# Mutating a nanobody against a Streptomyces HEPN domain protein

The target was the SAV-6107-like HEPN domain-containing protein from Streptomyces.

Target sequence: MPEASPTSTDMGRDVDLALALAQGRPTGPAADEVRKRLRSHIWLLVDPAEEYAKDLADSRARDIATATVDHARGLLRDQGGDPAAMLRLLGKAVYHLMRYASQVQRHGQQQ

Starting nanobody, numbered sequentially along the chain: QVQLQESGGGVVGPGGSLRLACAFSGRTVSAHTMAWFRQTPGEERDFVAAISRRRDKTSYGDFVEGRFTITRDNAKNTVNLQMNFLKPEDTADYYCAALVTGRSSGLAFYWGQGTQVTVSS

Structure prediction before any mutation:
Amino acid sequence: MPEASPTSTDMGRDVDLALALAQGRPTGPAADEVRKRLRSHIWLLVDPAEEYAKDLADSRARDIATATVDHARGLLRDQGGDPAAMLRLLGKAVYHLMRYASQVQRHGQQQ
Amino acid sequence: QVQLQESGGGVVGPGGSLRLACAFSGRTVSAHTMAWFRQTPGEERDFVAAISRRRDKTSYGDFVEGRFTITRDNAKNTVNLQMNFLKPEDTADYYCAALVTGRSSGLAFYWGQGTQVTVSS
Repeated sequence: MPEASPTSTDMGRDVDLALALAQGRPTGPAADEVRKRLRSHIWLLVDPAEEYAKDLADSRARDIATATVDHARGLLRDQGGDPAAMLRLLGKAVYHLMRYASQVQRHGQQQ
Repeated sequence: QVQLQESGGGVVGPGGSLRLACAFSGRTVSAHTMAWFRQTPGEERDFVAAISRRRDKTSYGDFVEGRFTITRDNAKNTVNLQMNFLKPEDTADYYCAALVTGRSSGLAFYWGQGTQVTVSS
């Protein structure tokens, strides 16, 4: 029952699920678990995503990526607000952080 | 072949301490973000702690409240979780995970088999 290594698909599945729950059922046990998992994904992704952001040569792109990472960190401190909005914000943060973190993992051996 | 193996679980009284270790064969732990999760029956895995690759930046789940410390031991190629002031609610299977780049630009976690921590009250 230990799973084989989960893939980025598992995080992507949670992003998709967050959007669906935000539209249909933003409260209750299923939504609570998805918000919890998305926060766990953010905890794992913020540091490699920040590494990516710091390495961007274009200052505008770097500022945008840095702000995205900072916003995601801020979501880890939020305790309330609209449940549907929180699902969408967490999902969007995980989506962007995954893209950043994936790039640094592939390119980190080149730097 | 890549494998993660956890050790150090056991039974301890409330307020006690345990030190978990995660050995990573086939890869160097400092090249990966490494993490600990925990799971109780019927629940999804819950984030405990992570340590970044290369820079040793750490992150912790809110429930940790300063009681756990994640560290990397490059000589032994392990990641460790020092758990202090254990509470009955810390009872769980604890899993080590490594963040790796999967095929076709994806991200993947490699998971260990888990080690049981029981805090009896």

All structures and outcomes here were computed rather than measured, so real binding may differ.

## 1. S105→N

Predicted binding to the target after S105→N in the binder's CDR3: tentatively unchanged. The serine had only grazed target S102 and R106, and the asparagine found no lasting partner. The binder moved, bringing its L107 against target L45, while its F37 left target L44 and its E44 lost a salt bridge to target R37. These changes brought no clear net benefit, so the starting design remained the current lead.

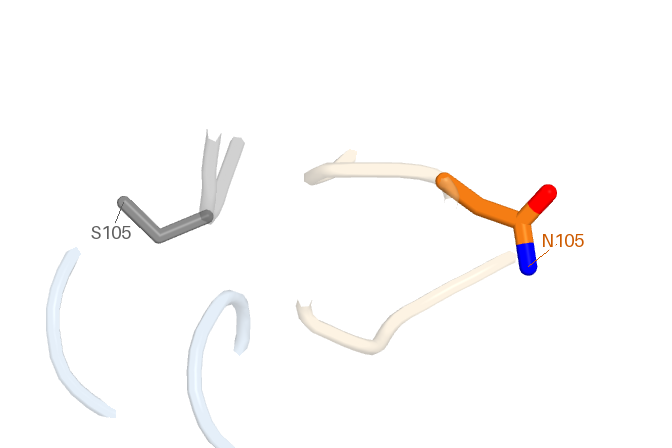
The binder's S105→N site, with the old binder laid onto the new pose, the old side chain gray and the new one orange; target residues, blue in other close-ups, are too distant to appear. In every panel, a dashed line is a polar contact in that particular model; the discussion ignores those that don't recur across predictions.

## 2. L99→V/L107→F

The CDR3 pair L99→V/L107→F was a big winner for predicted binding. Binder L99 had made a backbone hydrogen bond to target Q105, whereas V99 rested against target L44. Binder L107 had hydrogen-bonded through its backbone to target S8 and touched S102 and Q105. The phenylalanine instead nestled among target S8, M11, L45, M98, A101 and S102.

As the binder resettled, its T101 also reached target P48 and V104. Burying more nonpolar surface plausibly drove the gain, although neither mutation could be credited alone. This variant became the current lead.

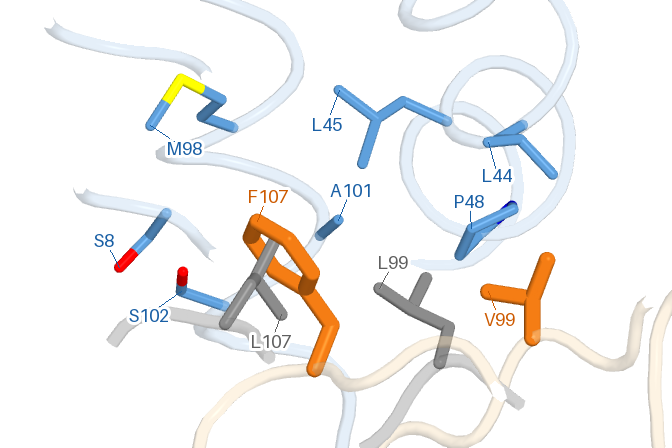
Binder mutations L99→V/L107→F with target S8, L44, L45, P48, M98, A101 and S102.

## 3. F107→Y/Y110→R

Given F107→Y/Y110→R in CDR3, the binder was expected to bind far worse. It could not be placed reliably on the target, leaving no new contacts to interpret. Binder F107 had occupied a largely nonpolar pocket, while Y110 had lacked a consistent partner. Burying a tyrosine hydroxyl can be costly, but the added charge at 110 might also have mattered. Neither mutation was kept.

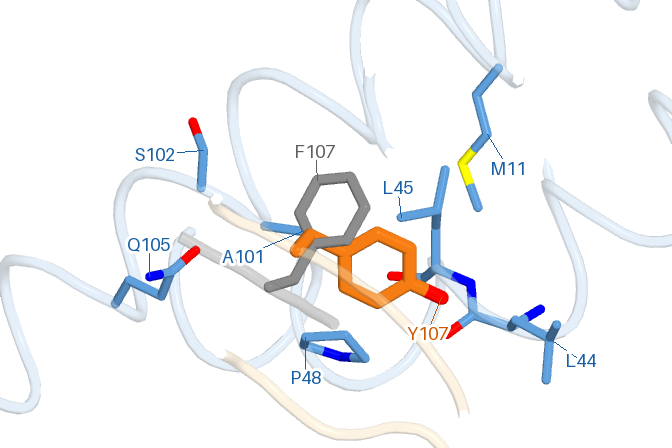
Binder mutation F107→Y with target M11, L44, L45, P48, A101, S102 and Q105.

## 4. F107→V

The computed binding verdict on F107→V in the binder: improved. Valine covered less of the pocket than phenylalanine, retaining target L45 and M98, but its backbone hydrogen-bonded to target S8. Elsewhere, binder K57 gained a salt bridge to target D47 and binder F109 met target H41, while binder T101 left target P48.

The smaller side chain may have let this version of the loop settle, trading some nonpolar contact for hydrogen bonding. The current lead now carried V99 and V107.

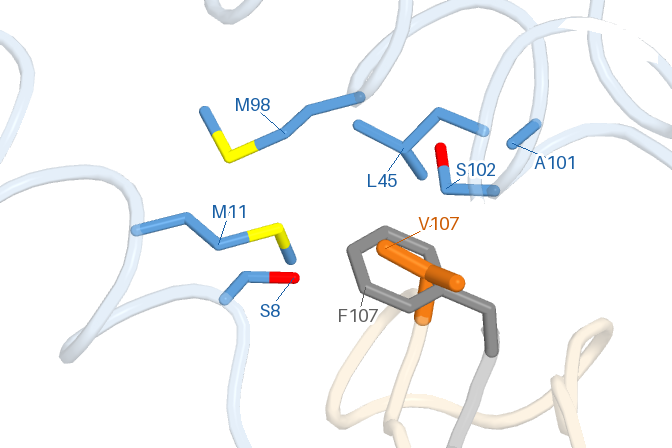
Binder mutation F107→V with target S8, M11, L45, M98, A101 and S102.

## 5. H32→F/V107→F/F109→L

After H32→F/V107→F/F109→L, predicted binding to the target improved. In CDR1, H32 had touched target Q109 and hydrogen-bonded to its backbone, whereas F32 lay along the target helix at D47, P48 and E51. In CDR3, F107 refilled the pocket and gave up the hydrogen bonds to target S8. Binder F109 had contacted target M11, H41, L44 and L45, with a backbone hydrogen bond to S5; the smaller L109 touched target T7 and L44.

Since valine had just outperformed phenylalanine at 107, the benefit probably came from the other mutations or from the combination. All three entered the current lead, alongside V99.

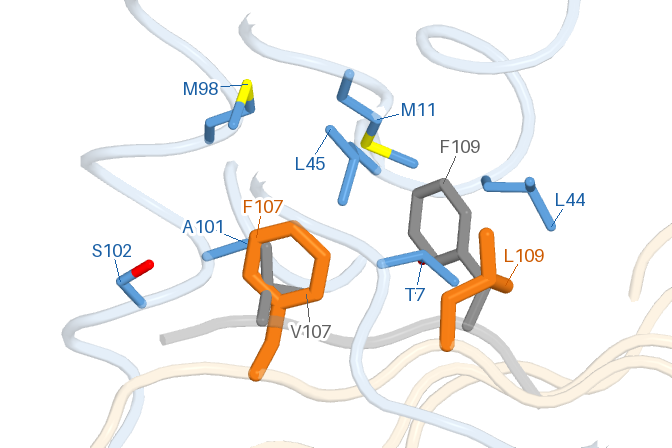
Binder mutations V107→F/F109→L with target T7, M11, L44, L45, M98, A101 and S102.

## 6. T33→R

T33→R in CDR1 was a heavy loser for modelled binding. The threonine had sat just within reach of target L44, D47 and P48. Arginine formed a salt bridge with target D47 and a hydrogen bond to the backbone of target W43. These apparently favorable contacts did not explain the loss. Perhaps confining a long, charged side chain and stripping away its water cost more than the bonds repaid. The current lead kept T33.

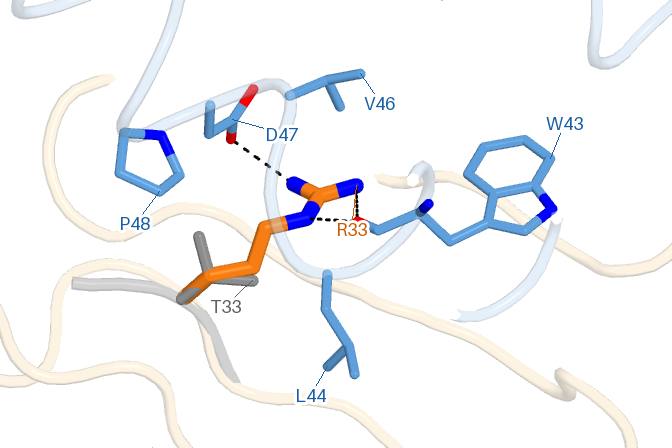
Binder mutation T33→R with target W43, L44, V46, D47 and P48.

## 7. S52→Y

With S52→Y in CDR2, the binder was predicted to hold the target far less well. The serine had fitted against target D47, and with tyrosine there was no dependable arrangement of the complex. A reasonable inference was that a large ring had too little room so near the target helix. The mutation was dropped.

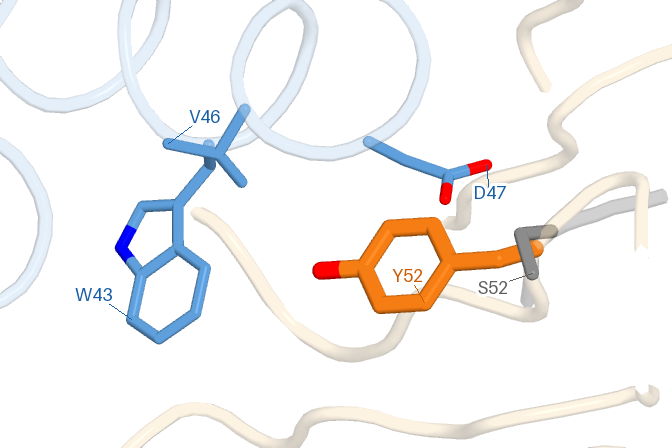
Binder mutation S52→Y with target W43, V46 and D47.

## 8. F107→I

The predicted binding verdict on F107→I in CDR3: much worse. Of the phenylalanine's target partners, isoleucine kept only A101, and it picked up P48. The binder shifted, separating its F32 from target D47 and its T101 from target V104.

Smaller size or branching alone was a poor explanation, because valine had helped in an earlier lead. Valine, however, had stayed against target L45 and M98, which suggested that reaching those residues mattered and might depend on the surrounding sequence. F107 stayed.

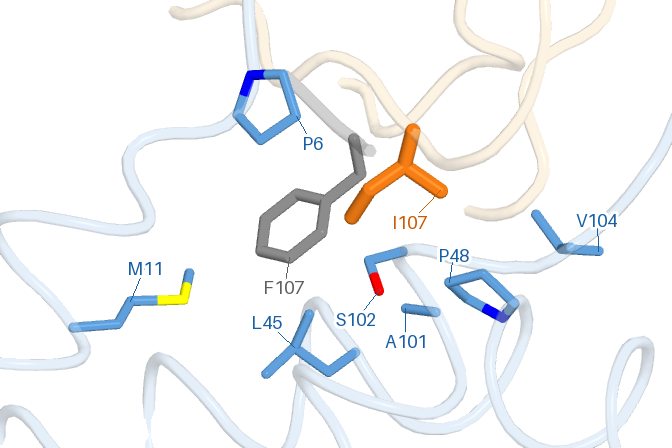
Binder mutation F107→I with target P6, M11, L45, P48, A101, S102 and V104.

## 9. S52→K

Computed binding to the target after S52→K in CDR2: sharply reduced. Because the serine touched target D47, lysine might have seemed a natural salt-bridge partner, yet no trustworthy complex emerged. Together with the tyrosine result, this suggested that space at binder position 52 was too tight even for a long side chain of complementary charge. The current lead was unchanged.

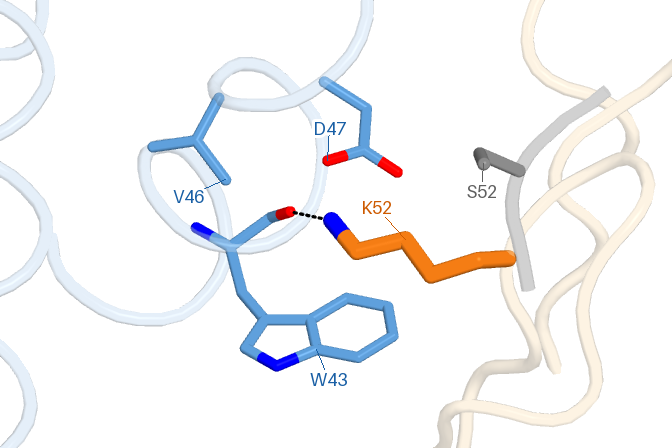
Binder mutation S52→K with target W43, V46 and D47.

## 10. R53→E/T101→V

R53→E/T101→V lost by a wide margin in predicted binding. In CDR2, R53 had only brushed target H107, while E53 formed a salt bridge with target R106. In CDR3, V101 kept the threonine's contact with target V104 and added P48. However, the binder moved, and its S52 and L109 lost target D47 and T7, respectively. The local gains may have come at the expense of the overall fit, though either mutation could have been responsible. Both were discarded.

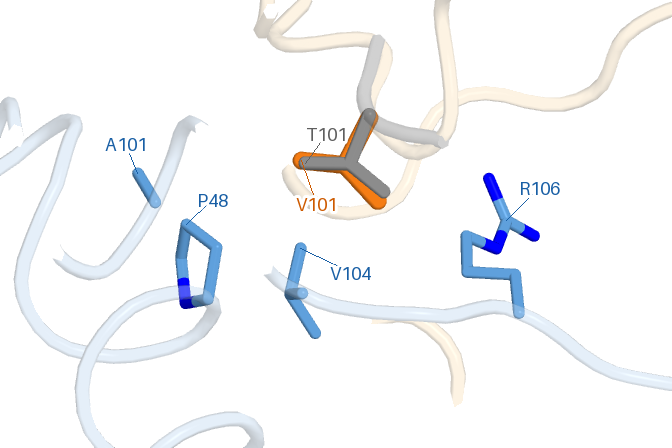
Binder mutation T101→V with target P48, A101, V104 and R106.

## 11. G106→K

Given G106→K in CDR3, the binder was expected to bind worse. Glycine had lightly touched target S102, and lysine made no persistent contact. Binder F32 also lost target D47, and binder T101 lost target V104. Glycine permits backbone shapes that other residues resist, so replacing it next to F107 may have disturbed the loop. The current lead retained G106.

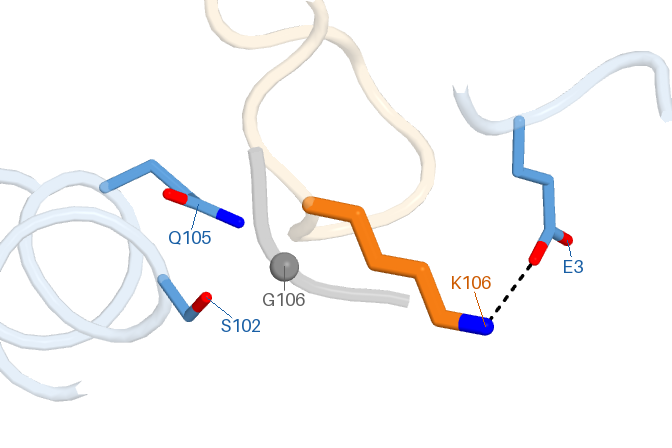
Binder mutation G106→K with target E3, S102 and Q105.

## 12. G102→D/F107→R

The modelled binding verdict on G102→D/F107→R in CDR3: far worse. Binder G102 had skimmed target V104, Q105 and R106, whereas aspartate had no stable partner. The binder adopted a different placement, with R107 out of the phenylalanine's pocket. It touched target Y95, formed a salt bridge with target D16 and hydrogen-bonded to the backbone of target G12. These contacts apparently could not replace the nonpolar fit, although losing the glycine may also have hurt. Neither mutation was carried forward.

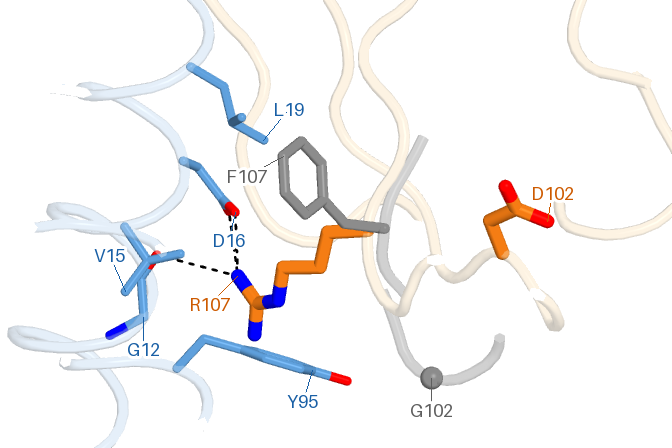
Binder mutations G102→D/F107→R, with the old binder laid onto the new pose, beside target G12, V15, D16, L19 and Y95.

## 13. R53→P/A108→F

After R53→P/A108→F, predicted binding fell steeply. Proline in CDR2 lost the arginine's faint contact with target H107. In CDR3, A108 had no regular partner, and the much larger phenylalanine only grazed target T7. The binder's framework residue W111 also came away from target L44. Proline may have strained CDR2, or the new ring may have unsettled CDR3, but the modest contact changes did not account for so large a drop. The current lead stood.

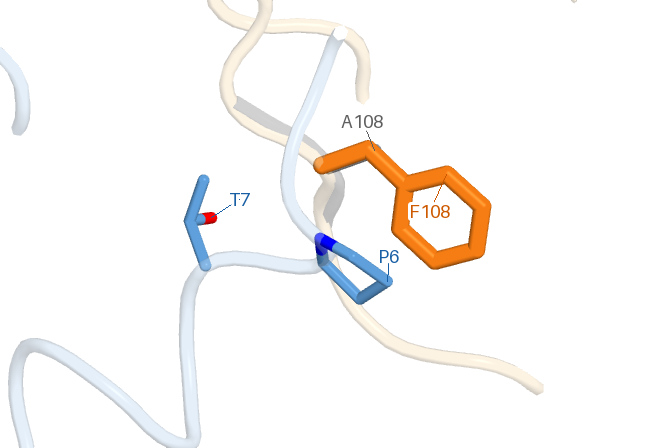
Binder mutation A108→F with target P6 and T7.

## 14. S52→A/L109→F

S52→A/L109→F was a loser for computed binding. Alanine preserved the CDR2 contact with target D47. In CDR3, phenylalanine kept target L44 and exchanged T7 for P6, M11 and L45. The binder repositioned, gaining salt bridges from its E43 and R54 to target K36 and D55, respectively, but its F32 lost target D47, P48 and E51.

This hinted that binder F32 sat better alongside L109 than F109, although an effect of the alanine could not be excluded. The pair was not kept.

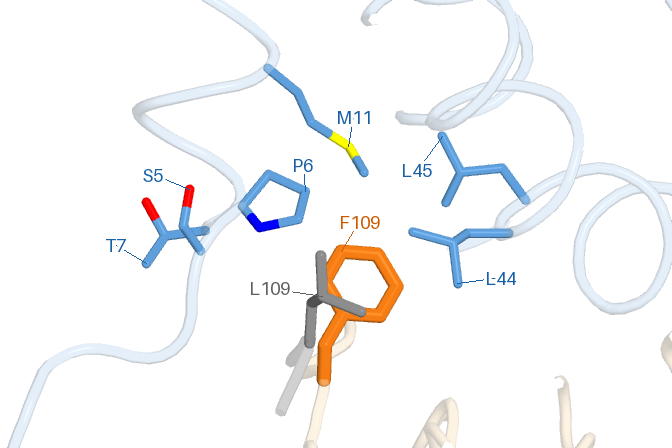
Binder mutation L109→F with target S5, P6, T7, M11, L44 and L45.

## 15. G102→M

With G102→M in CDR3, the binder was predicted to bind less well. Methionine made no lasting contact where glycine had skirted target V104, Q105 and R106. Binder T33 and G106 gained hydrogen bonds to the target backbone at L44 and S102, respectively, while binder F32 lost target D47. Like aspartate before it, methionine found no partner here and may simply have restricted the loop. G102 remained.

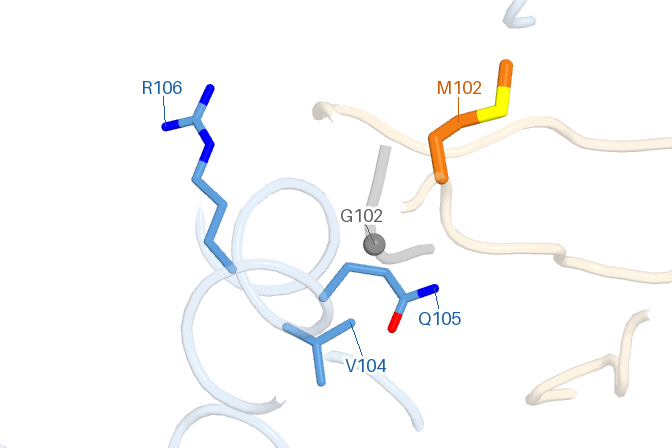
Binder mutation G102→M with target V104, Q105 and R106.

## 16. F32→L/V99→Y/Y110→F

The predicted binding verdict on F32→L/V99→Y/Y110→F: greatly worsened. In CDR1, leucine kept target P48 and reached V104 but gave up D47 and E51. In CDR3, Y99 met target L45, P48 and A101 in place of L44, while F110 touched target A4 just as tyrosine had. The binder moved, and its T101 and W111 lost target V104 and L44, respectively. Crowding at 99 or the missing ring at 32 could have contributed, but neither was tested alone. The variant was set aside.

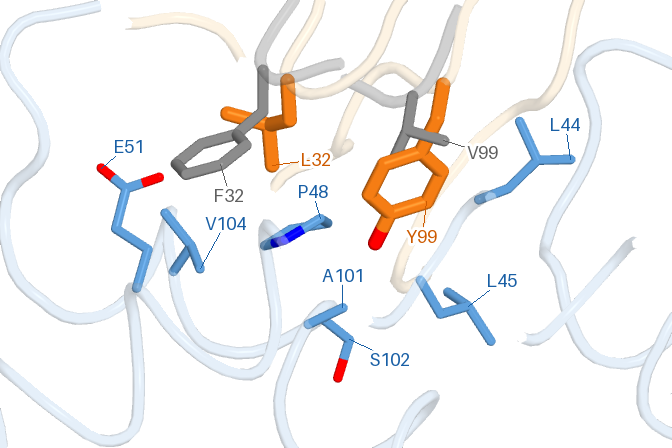
Binder mutations F32→L/V99→Y with target L44, L45, P48, E51, A101, S102 and V104.

## The final design and what the target favors

The best design was variant 5, which differed from the start by H32→F/L99→V/L107→F/F109→L. It was predicted to bind far better than the starting nanobody, and its interface was modelled with confidence.

Final sequence: QVQLQESGGGVVGPGGSLRLACAFSGRTVSAFTMAWFRQTPGEERDFVAAISRRRDKTSYGDFVEGRFTITRDNAKNTVNLQMNFLKPEDTADYYCAAVVTGRSSGFALYWGQGTQVTVSS

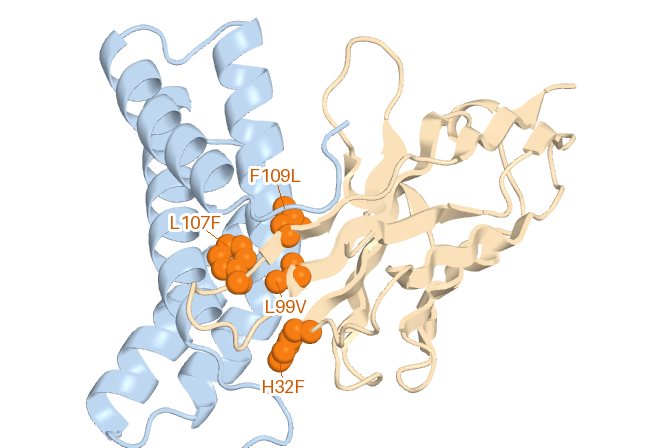
The whole final complex, with the target pale blue, the binder pale orange and the side chains that differ from the start as orange spheres.

The predictions favored a nonpolar center. Binder position 107 did best with a hydrophobic side chain that reached target L45 and M98: phenylalanine in the final design, or valine in an earlier setting. Binder V99 and L109 joined framework F37 and W111 around target L44, while the ring of binder F32 covered target D47, P48 and E51. The choices at 32, 99 and 109 were supported only in combinations.

Around this center, binder F47 and S59 met target W43, the small S52 fitted against target D47, and binder T101 and Y110 touched target V104 and A4. Binder E44, D46 and K57 supplied complementary charges for target R37, K36 and E50, respectively.

The predictions disfavored bulky residues at binder position 52, arginine at 33, isoleucine at 107 and the tested replacements of glycines 102 and 106. Combinations that put tyrosine or arginine at 107, put tyrosine at 99 or replaced R53 also fared poorly. Overall, they favored preserving the nonpolar fit and the small loop residues over adding a salt bridge at their expense.